# Substitutions in a minibinder against an eL8/eL30/eS12/Gadd45 domain

The target is the ribosomal protein eL8/eL30/eS12/Gadd45 domain-containing protein from Oscillospiraceae bacterium.

Target sequence: MSRKIISALSLARRGGKLEMGFLASKTAVEKNRAKVIAVTSDISEGTLKKIKRVCLEGDVDIAYLPITKEDLEKQGMRSFVLCAICDDNFKNLLDKAMGEADIC

Starting minibinder sequence: HELRRELRIHRRRAERIARNAGSMSPEELMDRIMEAFQAMFGFLDVIEDTMERLERNPGPGSEEELRIAREVMAEVEKIQKELDEALEQ

Computed backbone of the complex, before any changes:
């Protein structure tokens, strides 16, 4: 599971469709570019509460990834606790990687 | 072995994508790579199901089947990395 998820995120980054970190993700939602927000399992309660508010106001779903920021680092990605996927095709690829839509 | 045969399908597709990359738009290339990733995700699911079955109900030859499944899984990950790197150039 985690290797598929990280592969999907890596490809989204290479395609220029991944915004990493809180500020970039918030901006992507506000500008109507974000198709889904993905959060790591080790995101803090405070940060999660903040991005939930942003997503509610922007009508964007949240995907809860079963990986940590350390898992991202081990695979050569920049560590983050949340990101925005800004393309429907990459959102669908992430959904396939997770085996189901874990969107709330 | 069926896993090795299916691996060859994914390898050949990836090689075709890499060969034709210069004749595709960036959007077309990304679409082909995404399609290849989707197919490989399905294959990884088959490999994982096979490993779970063998681990749950060991029998004669289970150790060899598990070894092959791990090798094939590693090769799929290698194909994915090669396609990802091909996007840089």
């Amino acid at each position: 599971m985690s290797r598929k998820i990280i592969s999907a995120l890596s490809l989204a980054r290479r395609g220029g469709k991944l915004e990493m970190g809180f500020l970039a993700s918030k901006t992507a939602v506000e500008k109507n570019r974000a198709k889904v927000i993905a959060v790591t399992s080790d995101i803090s309660e405070g940060t999660l509460k903040k991005i939930k508010r942003v997503c509610l106001e922007g009508d964007v779903d949240i995907a809860y990834l079963p990986i940590t920021k350390e898992d991202l680092e081990k695979q050569g990605m920049r560590s983050f606790v949340l990101c925005a996927i800004c393309d429907d095709n990459f959102k669908n690829l992430l959904d396939k990687a997770m085996g189901e839509a874990d969107i709330c | 072995h069926e896993l090795r045969r299916e691996l060859r399908i994914h390898r050949r597709r990836a090689e075709r994508i890499a060969r034709n990359a210069g004749s595709m738009s960036p959007e077309e290339l990304m679409d082909r790579i995404m399609e290849a990733f989707q197919a490989m995700f399905g294959f990884l699911d088959v490999i994982e199901d096979t490993m779970e079955r063998l681990e749950r109900n060991p029998g004669p030859g289970s150790e060899e089947e598990l070894r092959i499944a791990r090798e094939v899984m590693a090769e799929v990950e290698k194909i994915q990395k090669e396609l990802d790197e091909a996007l840089e150039q």

Every structure and binding effect described here is computed rather than measured.

## 1. M34E+E48K

In the binder's second helix, M34 rests against target N89 and F90, while E48 only grazes target M1. What does M34E+E48K do?

The variant underperforms the start in silico, so the start remains the working design. No reliable bound structure emerges. A charge beside the ring of target F90 is probably costly, but the two substitutions cannot be separated here.

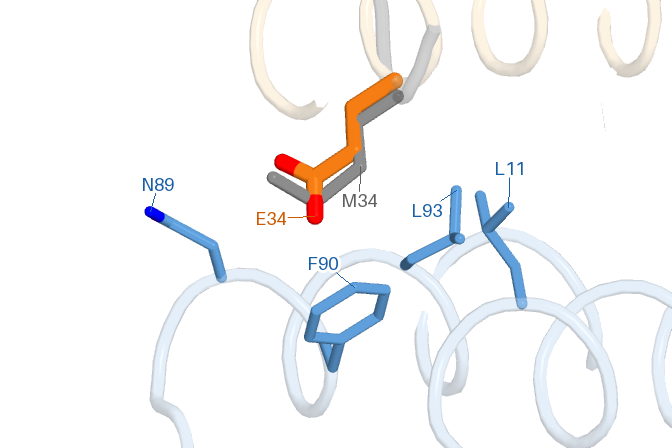
M34E laid onto the earlier design's pose, with the old side chain gray, the new one orange and target L11, N89, F90 and L93 blue. Here and below, any dashes link polar atoms that lie close in one sampled model; the text follows the consensus of the predictions, so the two can differ.

## 2. F41T

Binder F41 lies among target K4, S7, A8, L93, K96 and A97. How does F41T fare?

The predicted effect is negative, and the binder cannot be placed with confidence. Threonine is small and partly polar, so it likely fails to fill the space that phenylalanine occupies between two helical stretches of the target.

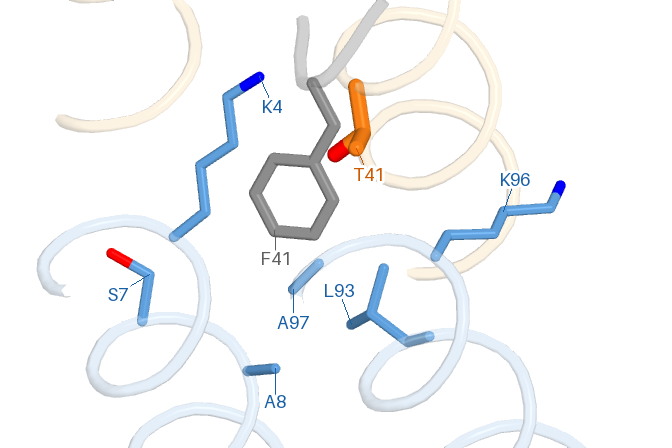
F41T with target K4, S7, A8, L93, K96 and A97.

## 3. F37W

One turn away, binder F37 contacts target S7 and L11. What follows from F37W?

This substitution is predicted to diminish binding, and the bound arrangement is uncertain. Tryptophan is still aromatic, so its larger double ring may simply fit this spot less well.

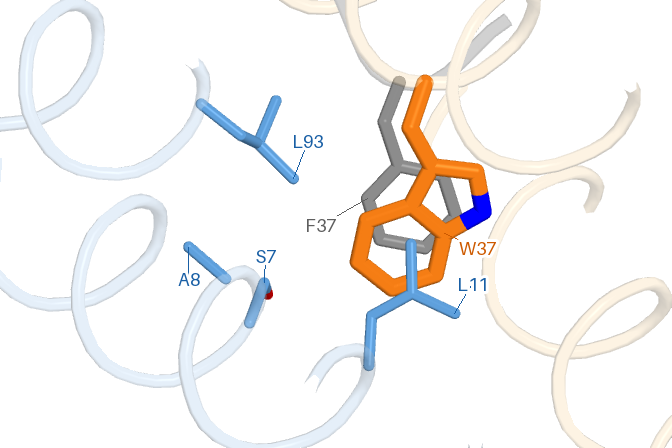
F37W with target S7, A8, L11 and L93.

## 4. M34I

Binder M34 lies against target N89 and F90. What happens with M34I?

The variant outperforms the start in silico by a wide margin and becomes the working design. I34 touches the same two residues. Elsewhere, binder D31 gains a hydrogen bond to target N89, binder Q38 meets target K96, and binder M30 trades target L11 for K17. Isoleucine is hydrophobic like methionine but shorter and less flexible, which may let the helix settle more snugly.

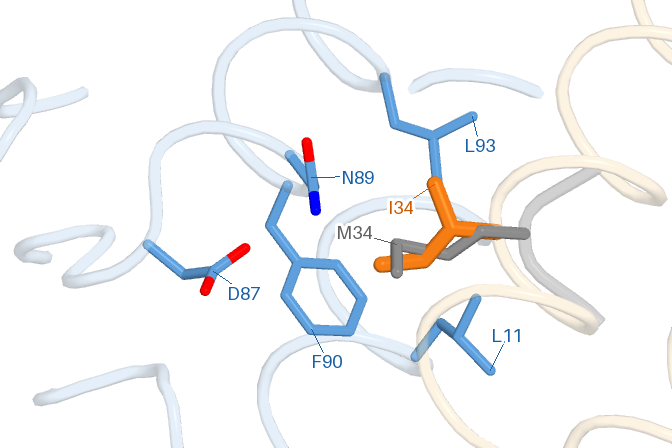
M34I with target L11, D87, N89, F90 and L93.

## 5. M30L+F37Y+F41L+E88I

Binder M30 contacts target K17 and F90, F37 contacts target L11 and L93, and F41 fills its site around target A8 and A97. In the third helix, E88 forms a salt bridge with target R14. What is the effect of M30L+F37Y+F41L+E88I?

It is strongly negative in the predictions, which yield no dependable complex. Losing the ring at 41, adding a hydroxyl at 37 and removing the charge at 88 could each contribute, but none is isolated.

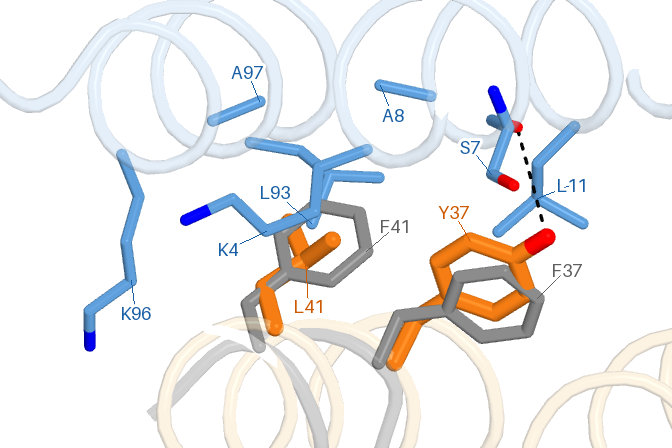
F41L and F37Y with target K4, S7, A8, L11, L93, K96 and A97.

## 6. M30V+D45Y+E77D+E88D

Binder M30 touches target K17 and F90, while binder D45, E77 and E88 form salt bridges with target K4, R3 and R14, respectively. How does M30V+D45Y+E77D+E88D compare?

Predicted binding is about the same, and the working design stays. Both shortened acids keep their bridges, and V30 still reaches target F90. Y45 lies against target K4, E100 and A101 and hydrogen-bonds to the target backbone at K96, A97 and G99. Binder E48 takes over the bridge to K4, so gains and losses may cancel.

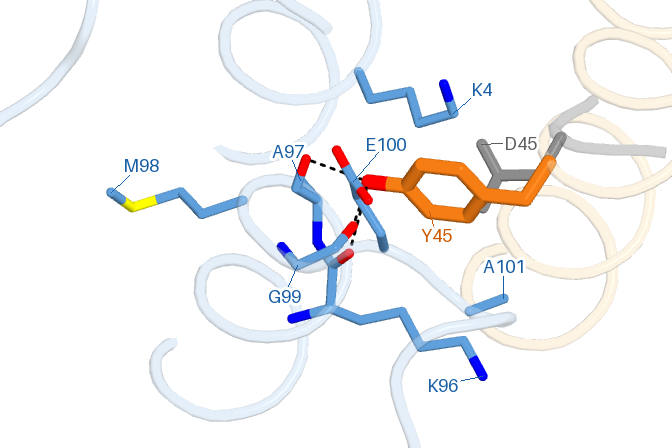
D45Y with target K4, K96, A97, G99, E100 and A101.

## 7. K81E+D84M

Binder K81 has no lasting target contact. Binder D84 hydrogen-bonds to target S10, touches L11 and forms a salt bridge with R14. What comes of K81E+D84M?

The pair is predicted to boost binding and joins the working design. E81 now bridges to target R14, while M84 lies along target S10, L11 and R14. The likely benefit is that the arginine keeps an acidic partner while the leucine gains a nonpolar neighbor, though neither substitution can be credited alone.

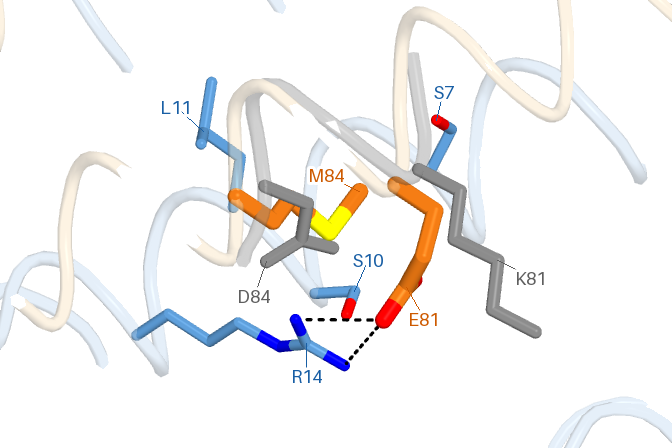
D84M and K81E with target S7, S10, L11 and R14.

## 8. F41D+M84L

Binder F41 sits among target K4, S7, A8, L93, K96 and A97, and M84 covers target S10, L11 and R14. Where does F41D+M84L lead?

The variant underperforms badly in silico, with no trustworthy placement on the target. Aspartate would bring a charge into a largely nonpolar site, a plausible cause given the result for F41T. The share of M84L is unknown.

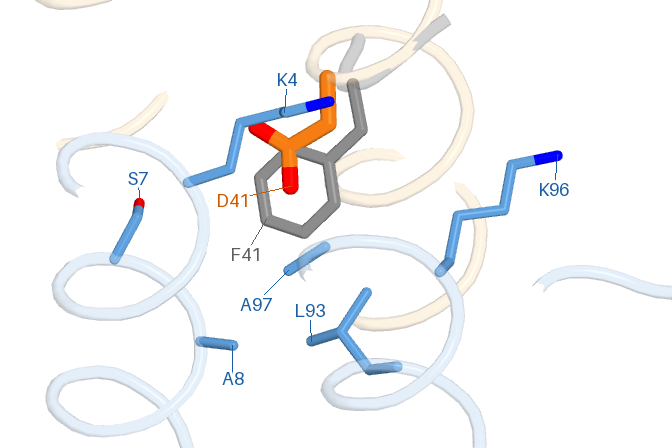
F41D laid onto the earlier design's pose, with target K4, S7, A8, L93, K96 and A97.

## 9. M30L

In the working design, binder M30 contacts only target F90. What does M30L do alone?

The predicted effect is neutral, so the substitution is not kept. L30 reaches target G15 and K17 as well as F90. Either hydrophobic side chain seems adequate, and touching more residues need not improve a design.

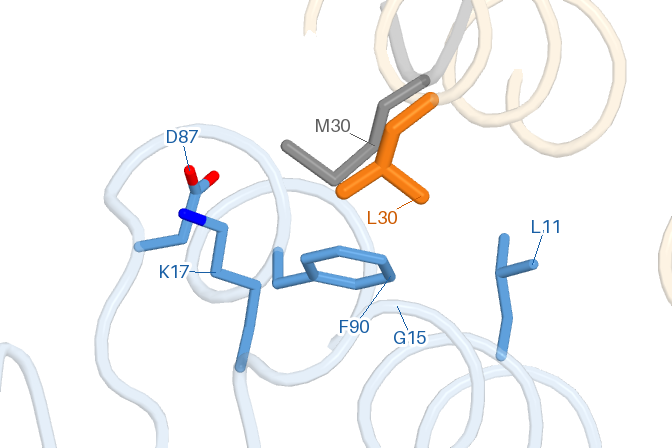
M30L with target L11, G15, K17, D87 and F90.

## 10. L3F+M30L+Q38A+G42D

Binder L3, in the first helix, and G42 have no consistent target partner. M30 touches target F90, and Q38 just brushes target L93 and K96. How does L3F+M30L+Q38A+G42D fare?

It outperforms the working design in silico, and all four substitutions are carried forward. D42 forms a salt bridge with target K96, and A38 sits against the same lysine. L30 contacts target G15, K17 and F90, while F3 makes no regular contact. Since M30L alone is neutral, the changes around K96 are the likeliest explanation, although they are not tested separately.

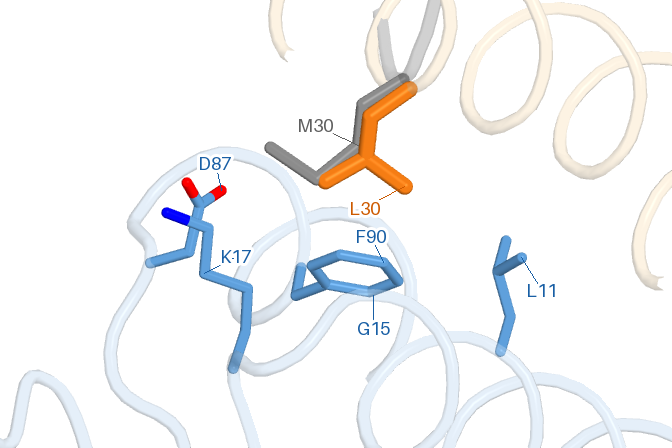
M30L in this combination, with target L11, G15, K17, D87 and F90.

## 11. E85D

Binder E85 makes only glancing contact with target R14. What results from E85D?

Computed binding hardly moves, and E85 stays. D85 does form a salt bridge with target R14, but binder E81 and E88 already pair with that arginine, so another acid probably adds little.

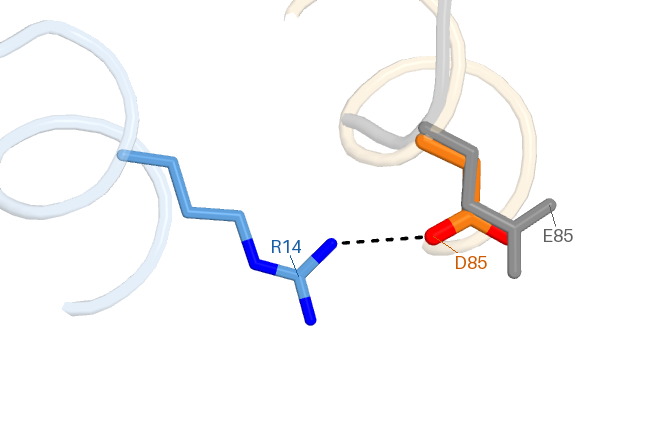
E85D with target R14.

## 12. E15D+Q80E

Binder E15, in the first helix, has no stable target contact, and Q80 hydrogen-bonds to target S7. What does E15D+Q80E change?

The variant roughly matches the working design in silico and is set aside. D15 also lacks a partner, E80 keeps the hydrogen bond, and binder L44 and the backbone of M73 gain contact with target R3. The serine hydroxyl apparently accepts either an amide or an acid as its neighbor.

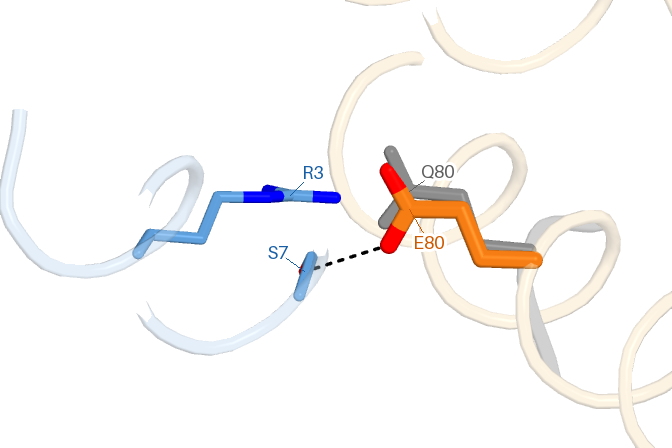
Q80E with target R3 and S7.

## 13. F41L+L44M+M84Q+E88D

Binder F41 contacts target K4, S7, A8, L93 and A97, and L44 skims target K4. M84 covers target S10, L11 and R14, and binder E88 pairs with that arginine. What happens with F41L+L44M+M84Q+E88D?

The combination is predicted to diminish binding sharply. L41 no longer reaches target S7 or A8, and binder D31 loses its bond to target N89. M44 touches target R3 and K4, Q84 adds a hydrogen bond to target S10, and D88 retains the bridge. An underfilled site at 41 and a polar amide at 84 beside target L11 may outweigh the new contacts.

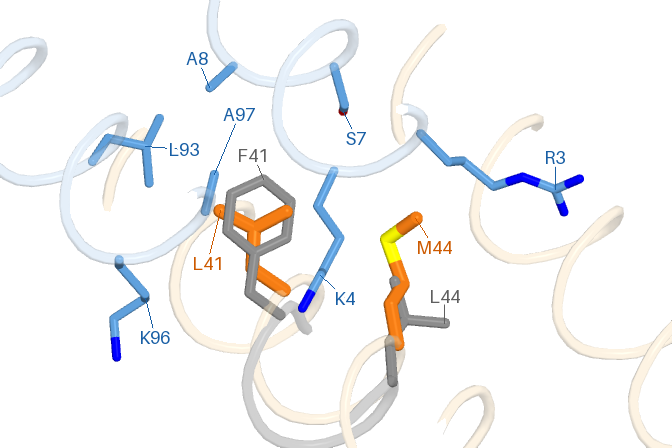
F41L and L44M with target R3, K4, S7, A8, L93, K96 and A97.

## 14. D31N

Binder D31 hydrogen-bonds to target N89. How does D31N compare?

There is essentially no predicted change, so D31 remains. N31 bonds to the same target residue, suggesting that this contact does not depend on a negative charge.

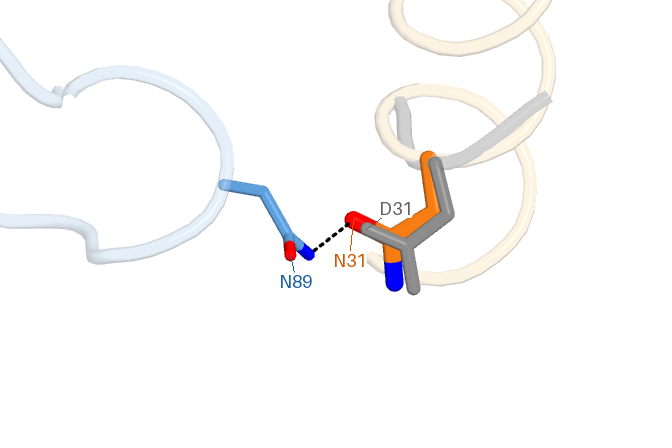
D31N with target N89.

## 15. M73T

Binder M73, in the third helix, lies just within reach of target R3. What is the effect of M73T?

The two designs come out about level in silico, and M73 is retained. T73 touches target R3 just as lightly, so this side chain probably contributes little to the interface.

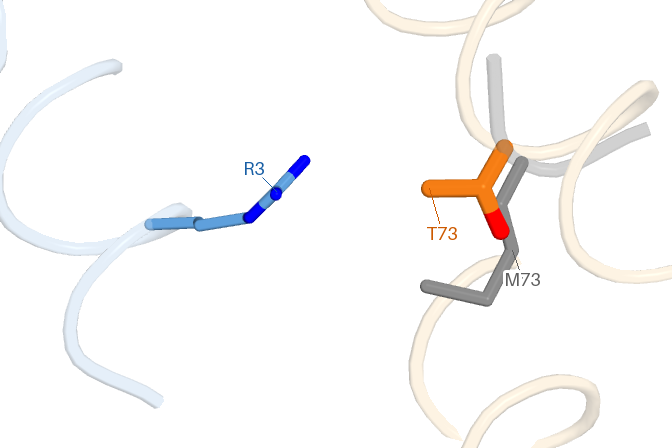
M73T with target R3.

## 16. L30M+I34M+E48Q+M84Q

Binder L30 contacts target G15, K17 and F90, and I34 contacts target N89, F90 and L93. E48 grazes target M1, and M84 covers target S10, L11 and R14. What follows from L30M+I34M+E48Q+M84Q?

The predicted effect is large and negative. M30 trades target K17 for L11, M34 loses target L93, and Q48 has no steady partner. Q84 hydrogen-bonds to target S10 and R14 but leaves L11, and binder D31 loses target N89. Undoing the favorable M34I is a likely cause, perhaps compounded by poorer nonpolar contact at 84.

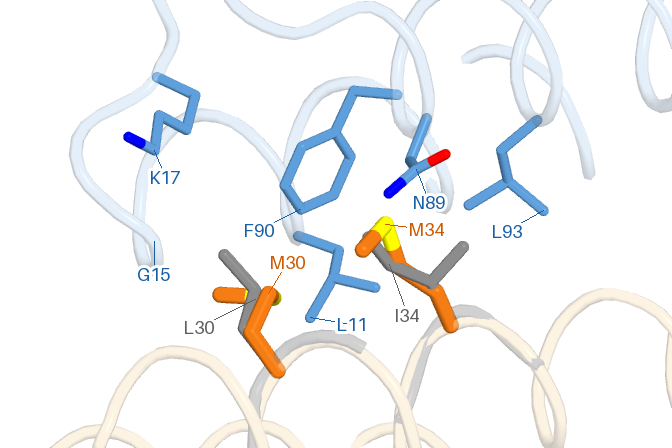
I34M and L30M with target L11, G15, K17, N89, F90 and L93.

## 17. E48K

Binder E48 has only marginal contact with target M1. What does E48K do by itself?

It underperforms in silico. The binder is modelled in a different placement, where K48 has no persistent target contact. The contacts do not explain the loss, though repulsion from the positively charged target R3 and K4 is possible.

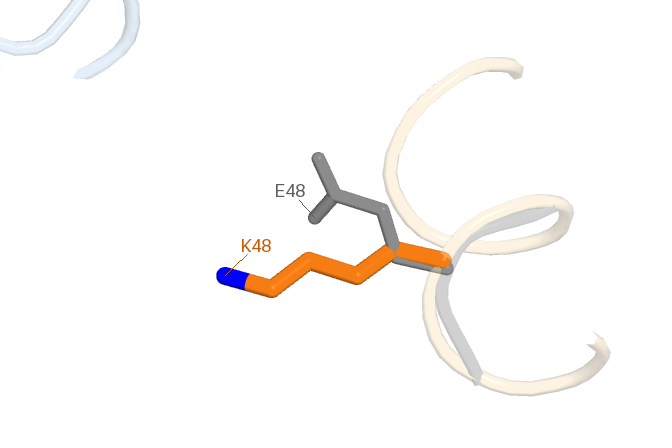
E48K with the old binder laid onto the new pose and no target residue close enough to draw.

## 18. I34M+F37W+A38G+D45E

Binder I34 contacts target N89, F90 and L93, and F37 contacts target S7, L11 and L93. A38 meets target K96, and D45 bridges to target K4. How does I34M+F37W+A38G+D45E fare?

These substitutions are predicted to diminish binding greatly. M34 loses target L93, and G38 and E45 keep only faint contacts, although W37 hydrogen-bonds to target S7. Binder D31 and E81 lose their links to target N89 and R14. Variants 3 and 4 point to W37 and M34 as probable liabilities, and glycine may also loosen the helix.

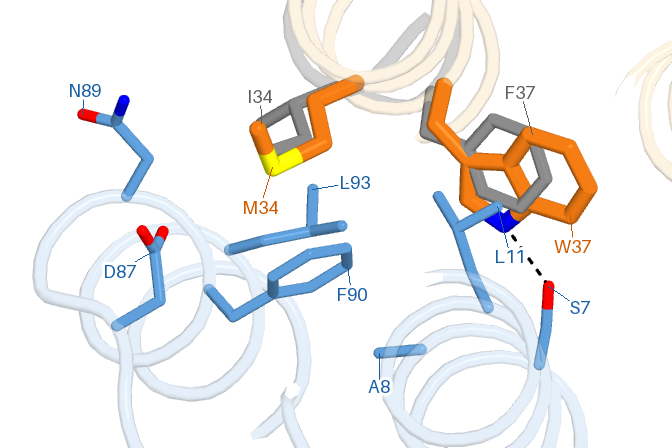
I34M and F37W with target S7, A8, L11, N89, F90 and L93.

## What this target wants from a binder

The best design is variant 10, which far outperforms the start in silico and has a confidently predicted interface. It carries L3F+M30L+M34I+Q38A+G42D+K81E+D84M.

Final sequence: HEFRRELRIHRRRAERIARNAGSMSPEELLDRIIEAFAAMFDFLDVIEDTMERLERNPGPGSEEELRIAREVMAEVEKIQEELMEALEQ

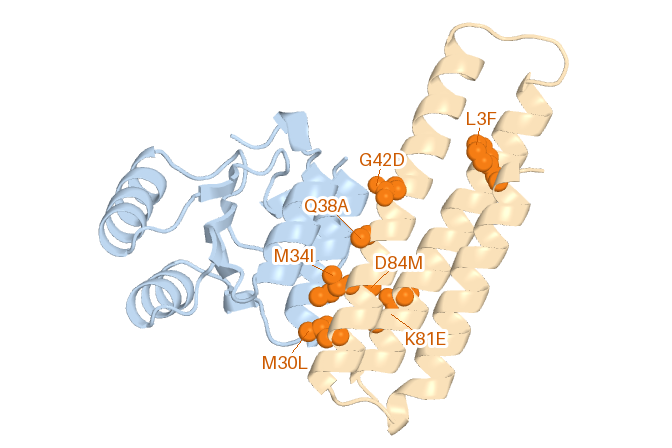
The final complex, with the target pale blue, the binder pale orange and side chains that differ from the start as orange spheres.

The predictions favor a closely fitted hydrophobic stripe on the binder's second helix: isoleucine at 34 against target F90 and L93, phenylalanine at 37 against target L11, and phenylalanine at 41 spanning target A8 to A97. Position 30 accepts leucine or methionine. On the third helix, they favor methionine at 84 beside target L11, together with glutamate at 81.

Around this core, the favored design sets acids against the target's basic residues: binder 42 against K96, 45 against K4, 77 against R3, and 81 and 88 against R14. Alanine at 38 accompanies the acid at 42. Binder positions 31 and 80 hydrogen-bond to target N89 and S7 with either an acid or an amide.

The predictions argue against small or charged residues at binder position 41, tryptophan at 37, methionine at 34 and lysine at 48. Leucine at 41, glutamate at 34 and glutamine at 84 are also suspect, though these, like aspartate at 41, appear only in combinations.